# Mutations at the interface of a nanobody and a Pseudomonas RICIN domain

The starting design was a 121-residue nanobody that set all three CDR loops against strands and loops of a RICIN domain-containing protein from Pseudomonas. All structures and effects on binding described here were computed, and none was tested by experiment.

Target: MNKSTDTPKPATTDQTPETLSSLAEIKTDIIVKIIPTAGLQFYLYAFESPSYQINITNNSNPPPRSLWTVHRQEDESGYYYIQSYPDSHLYMTYVESVNDVVLRAYSGNDYQKWLILTANGGEYYICTIAQARKYLSARLPLVDGTKIFTFSYAPDVYAQRFAVVVV

Starting nanobody: QVQLVETGGGLVQPGGSLRLSCTASGFTSRLFSSNWVRQAPGKGLEWLSSIWPLVDYTLYADSVKGRFTISRDNAKNTLYLQMNSLQPDDTAVYFCAKAKPGVGGIKYVYWGQGTQVTVSS

Computed backbone of the complex, before any changes:
Amino acid sequence: MNKSTDTPKPATTDQTPETLSSLAEIKTDIIVKIIPTAGLQFYLYAFESPSYQINITNNSNPPPRSLWTVHRQEDESGYYYIQSYPDSHLYMTYVESVNDVVLRAYSGNDYQKWLILTANGGEYYICTIAQARKYLSARLPLVDGTKIFTFSYAPDVYAQRFAVVVV
Amino acid sequence: QVQLVETGGGLVQPGGSLRLSCTASGFTSRLFSSNWVRQAPGKGLEWLSSIWPLVDYTLYADSVKGRFTISRDNAKNTLYLQMNSLQPDDTAVYFCAKAKPGVGGIKYVYWGQGTQVTVSS
């Protein structure tokens, strides 16, 4: 008689993206700070025109584009748009050719659609849905001005976990 | 019910200045920007400037940058547009509007009735 092979669920290993089964319970139409949990003193901000590049900073006097409006695409898809608060017509956008992330005007394509996936204890992955799944990432160690980019799942190499804090 | 009322329009000579005011009644959430928009005779709406309640940040159309200044007085619930170096091409009805983010753009939800600005010799 062959013994049942109950493999432990991957839920005991919290670093694998395949164990994420539910979308975050982030409310829509909220204004947030986005904070890499590897360095809680930092928060995401965007440069002004023309680059619209997204970096972190620990400046005690926040730059204007350091707040974000999060919109769930209502009820059909479970993904979000992430917009600059002071420039509400600008959307966090995946640039596939270079694995970059910038603000751009609305395009209607999947490069501006994001999954916000529960990691652990109020932490989130923020992931692309276009092409392959890529994760918002920052290179360690975190410093003022560290650039945000996208990369495959690698939370032991890059800062890929974020707090999404309602303001 | 949100209501917006513009004042301060009038006739001014080229090179002159005017300050427009927009007094708001009622409540809007912090998602709403406050905006100035104008419509010249026979033309469409032209966005001019925006300001946001949670940040000290203003945005201007290139056509007015350096000449127009948006500001607000939160105690009076009033939005201002200081217009300097006015030219005949600035002749228009000027509206204040409150807008929020929408899918694919900005949604103007509340509008004032407008105030006429005429720049001529």
């Amino acid at each position: 008689m062959n013994k049942s092979t109950d493999t432990p669920k991957p839920a005991t290993t919290d670093q694998t993206p395949e164990t994420l089964s539910s979308l975050a319970e982030i409310k829509t139409d909220i204004i947030v700070k986005i904070i890499p949990t590897a360095g809680l003193q930092f928060y995401l901000y965007a440069f002004e025109s023309p680059s619209y590049q997204i970096n972190i900073t620990n400046n005690s006097n926040p730059p204007p584009r350091s707040l974000w409006t999060v919109h769930r695409q209502e009820d059909e898809s479970g993904y979000y748009y992430i917009q600059s608060y002071p420039d509400s017509h600008l959307y966090m956008t995946y640039v596939e050719s270079v694995n970059d992330v910038v603000l751009r005007a609305y395009s209607g394509n999947d490069y501006q659609k994001w999954l916000i996936l529960t990691a652990n204890g109020g932490e989130y992955y923020i992931c692309t849905i276009a092409q392959a799944r890529k994760y918002l990432s920052a290179r360690l160690p975190l410093v003022d001005g560290t650039k945000i980019f996208t990369f495959s799942y690698a939370p032991d190499v890059y800062a890929q976990r974020f707090a999404v804090v309602v303001v | 019910q949100v209501q917006l009322v513009e004042t301060g329009g009038g006739l001014v000579q080229p090179g002159g200045s005017l300050r427009l005011s927009c007094t708001a009644s009622g409540f809007t959430s912090r998602l709403f920007s406050s905006n100035w928009v104008r419509q010249a005779p026979g033309k469409g709406l032209e966005w001019l400037s925006s300001i946001w309640p949670l940040v000290d940040y203003t945005l201007y159309a290139d056509s007015v940058k350096g000449r127009f200044t948006i500001s607000r007085d939160n105690a009076k619930n009033t939005l201002y547009l200081q217009m300097n170096s006015l030219q005949p091409d600035d002749t228009a009805v000027y509206f204040c509007a409150k807008a929020k983010p929408g899918v694919g753009g900005i949604k103007y939800v509340y509008w004032g009735q407008g105030t006429q600005v005429t720049v001529s010799s």

Numbering is sequential along each chain, and all mutations were in the nanobody. In CDR2, W52, L54 and V55 gathered around target Y85, with Y57 beside target P64, P86 and D87. In CDR1, R30 hydrogen-bonded to target Y85 and V167, and L31 lay against target D29 and I31. CDR3 reached target H71, S88, Y91 and Y106.

## Design 1: R30Q, L31D and I106E

Together, R30Q, L31D and I106E were computed to be strongly unfavorable relative to the start. The nanobody could no longer be placed reliably. An aspartate replacing L31 may have been repelled by target D29 and poorly matched to nonpolar I31, although its effect was not isolated.

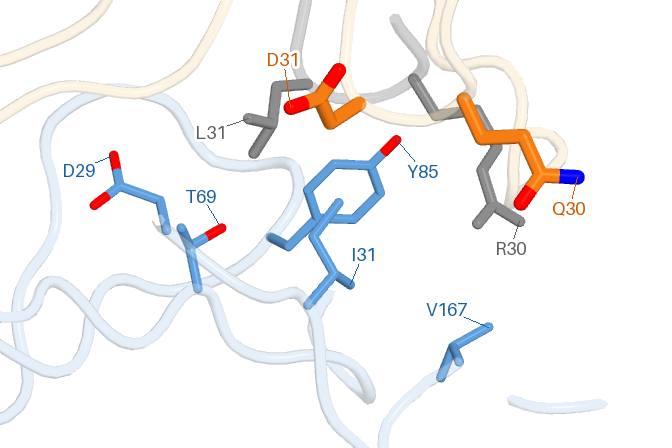
L31D and R30Q near target D29, I31, Y85 and V167, with old side chains gray, new ones orange and target residues blue. Dashes in these pictures mark polar contacts in a single prediction; only those that persist from model to model count as bonds in the text.

## Design 2: L54F, P101Q and V103I

The combination of L54F, P101Q and V103I was computed to be unfavorable. L54 had rested against target I31, L67 and Y85, P101 against H71 and S88, and V103 against Y106. Each replacement was larger, but with the resulting pose uncertain, crowding remained only a possibility.

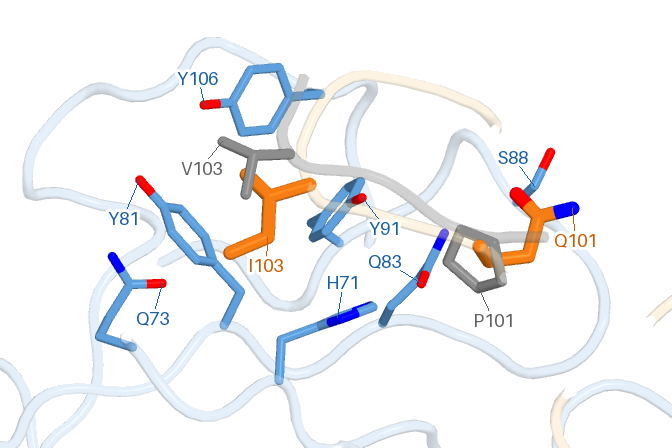
V103I and P101Q near target H71, S88 and Y106.

## Design 3: R30M, W52L and I106Q

Introducing R30M, W52L and I106Q was computed to be strongly unfavorable, and no dependable complex emerged. W52 had covered target Y85 and P86 and hydrogen-bonded to the Y85 backbone. Leucine offers less surface and no side-chain donor, which may have contributed.

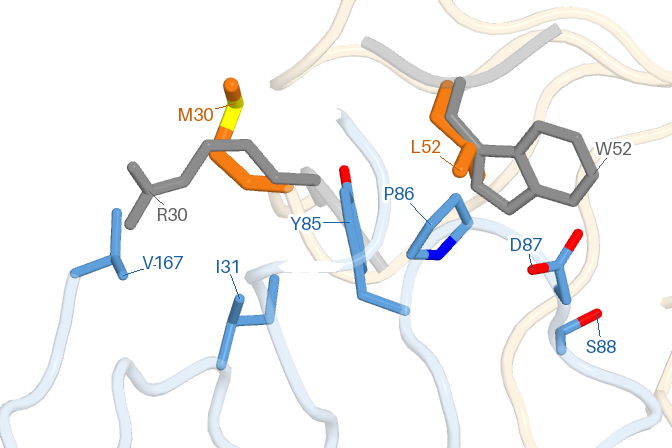
W52L and R30M near target Y85, P86 and V167.

## Design 4: L54T, L59H and I106P

L54T, L59H and I106P were also computed to be strongly unfavorable, leaving the binding mode unresolved. The smaller, polar threonine may have failed to cover target I31, L67 and Y85. L59 had only grazed target D87 and H89, and I106 had no stable contact, though proline could have distorted CDR3.

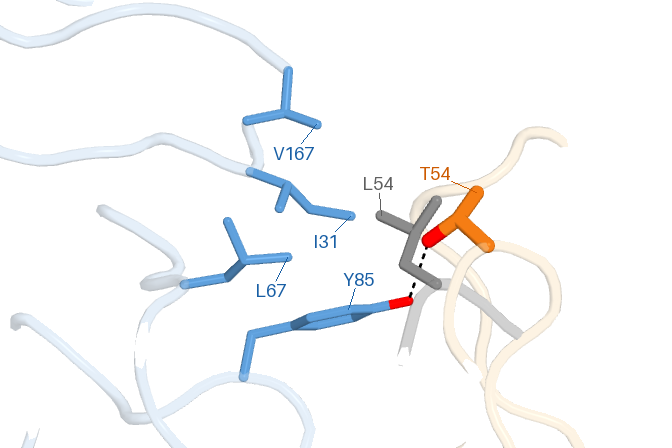
L54T near target I31, L67 and Y85.

## Design 5: G102N

G102N was computed to be neutral, so the start remained the running best. Both glycine and asparagine hydrogen-bonded to target Y91 through their backbone, which probably explains why adding a side chain mattered little.

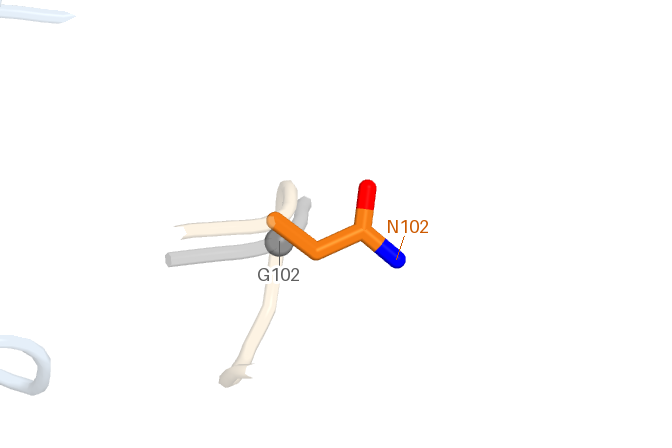
G102N, with no target residue close enough to be drawn.

## Design 6: R30N

On its own, R30N was computed to be favorable and was carried forward. Asparagine kept the backbone hydrogen bond to target Y85 but gave up arginine's bond to the backbone of target V167. These contacts did not explain the gain.

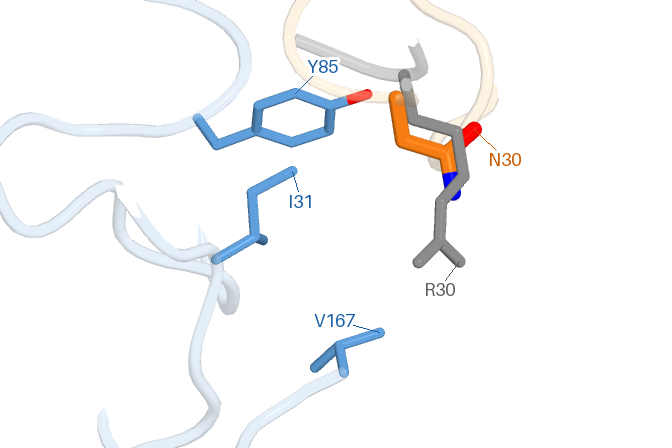
R30N near target I31, Y85 and V167.

## Design 7: Y57W

Against the new running best, Y57W was computed to be strongly unfavorable. The tyrosine had fitted against target P64, P86 and D87 and hydrogen-bonded to R65 and D87. Tryptophan yielded no trustworthy pose, perhaps because its larger ring system did not fit between these target loops.

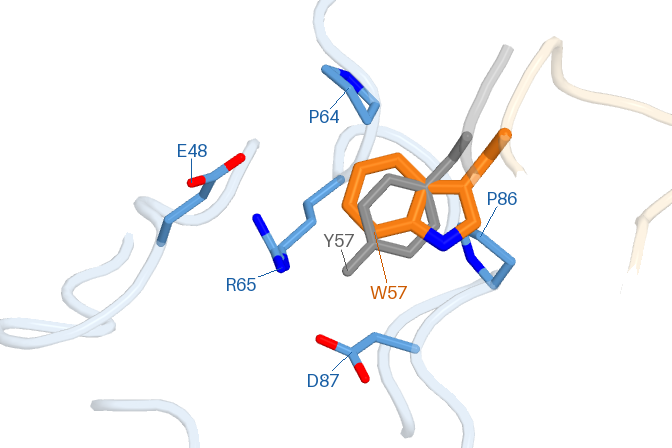
Y57W near target P64, R65, P86 and D87.

## Design 8: N30K, W52A and V55M

The joint effect of N30K, W52A and V55M was computed to be strongly unfavorable, and the nanobody's position became uncertain. W52 and V55 had both leaned on target Y85 and P86. Removing the indole while lengthening its neighbor plausibly disrupted that cluster, although N30K may have shared responsibility.

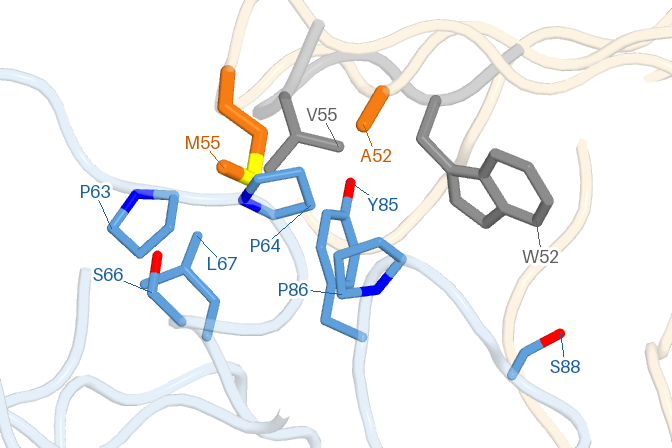
V55M and W52A near target L67, Y85 and P86.

## Design 9: W52N, L54M and P101S

Combining W52N, L54M and P101S was computed to be strongly unfavorable. W52 and L54 had both contacted target Y85, and P101 had touched target H71. Lost nonpolar surface was a plausible cause, but the model was too uncertain to show new contacts.

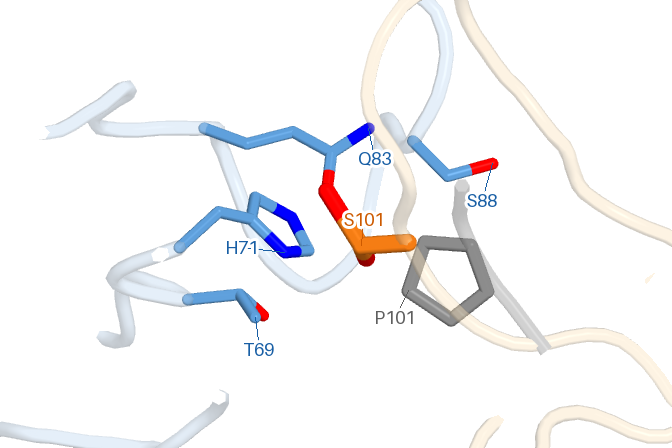
P101S near target H71, Q83 and S88.

## Design 10: K100R, P101H and G102L

The CDR3 mutations K100R, P101H and G102L were computed to be favorable and joined R30N in the running best. Whereas K100 had no stable partner, R100 formed a salt bridge with target D29. H101 traded proline's contact with target H71 for packing and a hydrogen bond at S88, plus a bond from its backbone to Q83. L102 retained the backbone bond to target Y91.

Elsewhere, V55 gained contact with target L67, and L54 lost its backbone bond to target Y85. The new polar contacts may have driven the gain, but no single mutation could be credited.

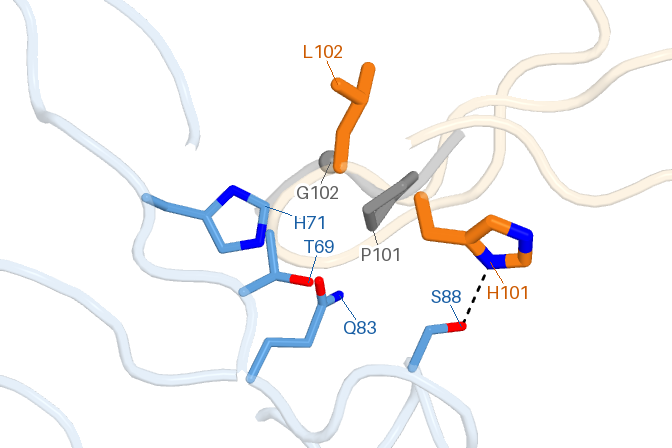
P101H and G102L near target H71, Q83 and S88.

## Design 11: L54K

L54K alone was computed to be strongly unfavorable, with no well-defined docking. Leucine had occupied the hydrophobic patch formed by target I31, L67 and Y85. Burying a charged amine there would probably cost its hydration without supplying a compensating partner.

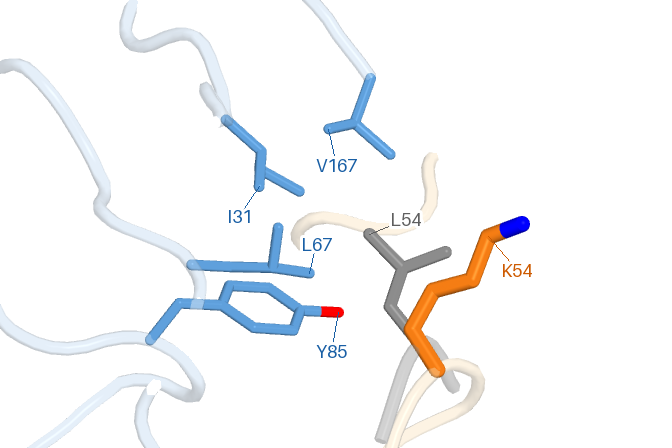
L54K near target I31, L67 and Y85.

## Design 12: N30I, P53I and H101T

As a group, N30I, P53I and H101T were computed to be strongly unfavorable, and their contacts could not be assigned. N30 had bonded through its backbone to target Y85, and H101 had engaged target Q83 and S88. P53 had only brushed Y85, but its rigid ring may have helped shape CDR2.

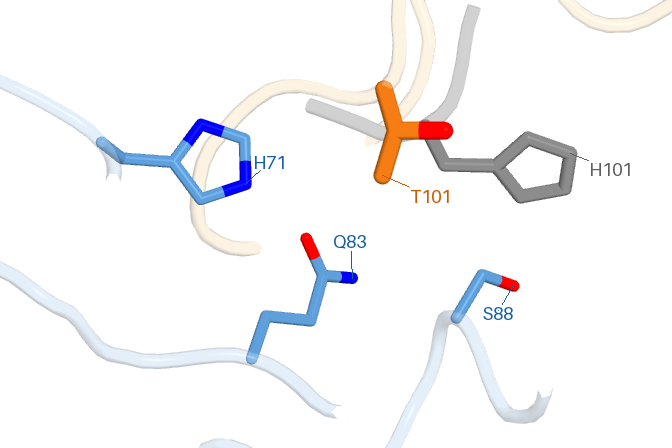
H101T near target H71, Q83 and S88.

## Design 13: R100S, G105R and I106V

R100S, G105R and I106V were computed to be neutral overall and were not retained. Serine lost the salt bridge to target D29, position 105 still had no lasting contact, and V106 came into marginal contact with target S88. The salt bridge therefore seemed dispensable, unless the other mutations offset its loss.

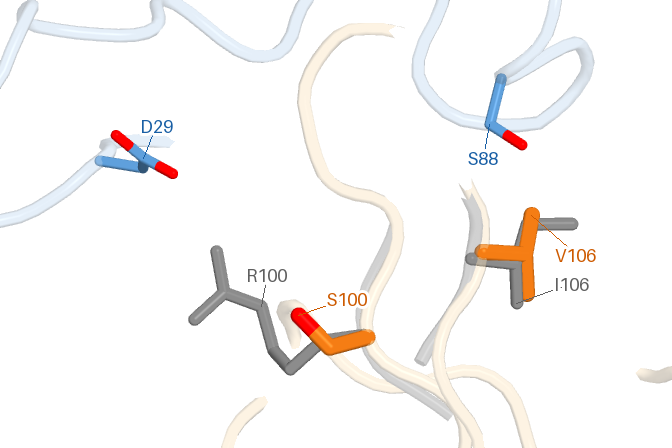
R100S and I106V near target D29 and S88.

## Design 14: N30I, W52Y and G104V

The set N30I, W52Y and G104V was computed to be strongly unfavorable and gave no reliable pose. Tyrosine may not have reproduced tryptophan's fit against target Y85, P86 and S88. Alternatively, branched side chains could have disturbed the backbone bonds from N30 to target Y85 and from G104 to target Y91.

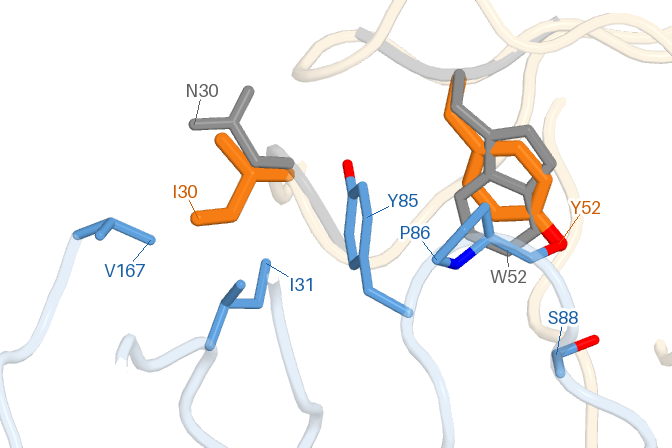
W52Y and N30I, laid onto the earlier design's pose, near target I31, Y85, P86 and S88.

## Design 15: T28I, Y57F and I106V

T28I, Y57F and I106V were computed to be favorable, and all three entered the running best. Phenylalanine kept the ring contacts with target P64 and P86 and lay against D87 instead of hydrogen-bonding to it, suggesting that the hydroxyl was unnecessary. Positions 28 and 106 had no persistent target contact before or after, but indirect contributions could not be excluded.

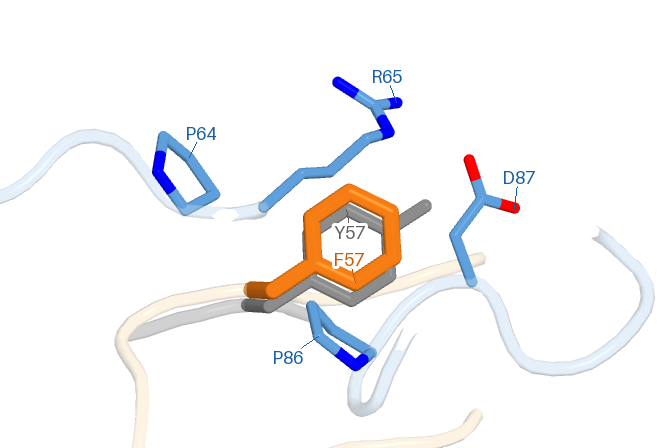
Y57F near target P64, P86 and D87.

## Design 16: N30Y, F57Y and H101N

Making N30Y, F57Y and H101N together was computed to be unfavorable. Y30 kept the backbone bond to target Y85, while Y57 exchanged contact with target D87 for packing and a hydrogen bond at R65. N101 touched target Q83 and S88 but lacked the backbone bond to Q83. The pose shifted, and V55 reached target P64. The new contacts apparently did not repay the losses.

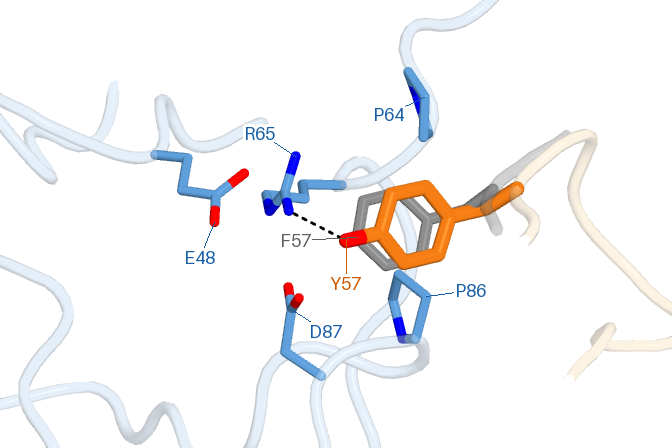
F57Y near target P64, R65, P86 and D87.

## Design 17: V55F

The single mutation V55F was computed to be strongly unfavorable. Valine had nestled against target L67, Y85 and P86. Phenylalanine kept L67 and Y85 and reached P63 and P64, but lost P86, suggesting that a compact fit mattered more than added reach.

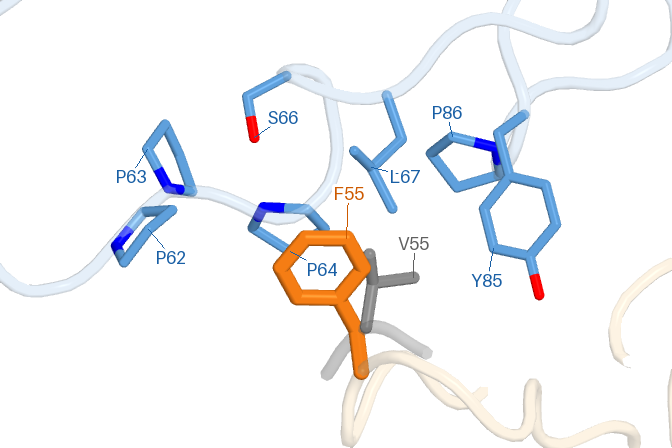
V55F near target P63, P64, L67, Y85 and P86.

## Design 18: V55A, F57Y and H101Q

V55A, F57Y and H101Q were computed to be strongly unfavorable. Alanine kept contact only with target P86. Y57 hydrogen-bonded to target D87 but left P64, and Q101 bonded to target S88 but lost the backbone bond to Q83. The nanobody shifted, and W52 lost its bond to the target Y85 backbone. Thinner CDR2 packing may have been responsible.

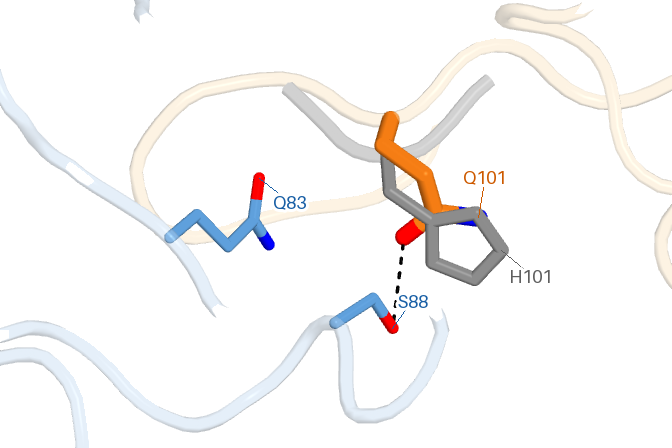
H101Q near target Q83 and S88.

## The final design and the target's preferences

Design 15 was the best overall. Its mutations, T28I, R30N, Y57F, K100R, P101H, G102L and I106V, were together computed to be strongly favorable relative to the start, and its interface was predicted with confidence.

Final nanobody: QVQLVETGGGLVQPGGSLRLSCTASGFISNLFSSNWVRQAPGKGLEWLSSIWPLVDFTLYADSVKGRFTISRDNAKNTLYLQMNSLQPDDTAVYFCAKARHLVGGVKYVYWGQGTQVTVSS

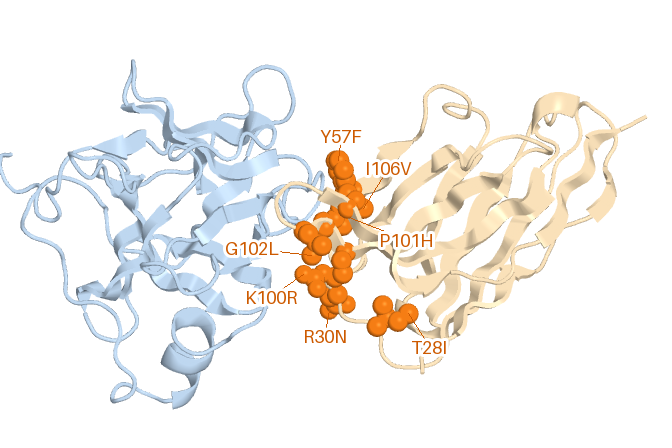
The whole final complex, with the target pale blue, the nanobody pale orange and side chains that differ from the start as orange spheres.

The predictions favored a closely fitted, hydrophobic CDR2 around target Y85 and P86: tryptophan at 52, leucine at 54, valine at 55 and phenylalanine at 57. In CDR1, they preferred asparagine to arginine at 30, with L31 retained against target D29 and I31. The favored CDR3 placed H101 at target Q83 and S88, V103 against H71, Y81 and Y106, and the backbones of 102 and 104 at Y91. The R100 salt bridge appeared optional.

The clearest changes to avoid, each tested alone, were lysine at 54, phenylalanine at 55 and tryptophan at 57. Every design replacing W52 or H101 was also computed to be unfavorable, though always alongside other mutations. Overall, the predictions favored preserving the size and nonpolar character of the CDR2 core, with hydrogen bonds from the flanking loops.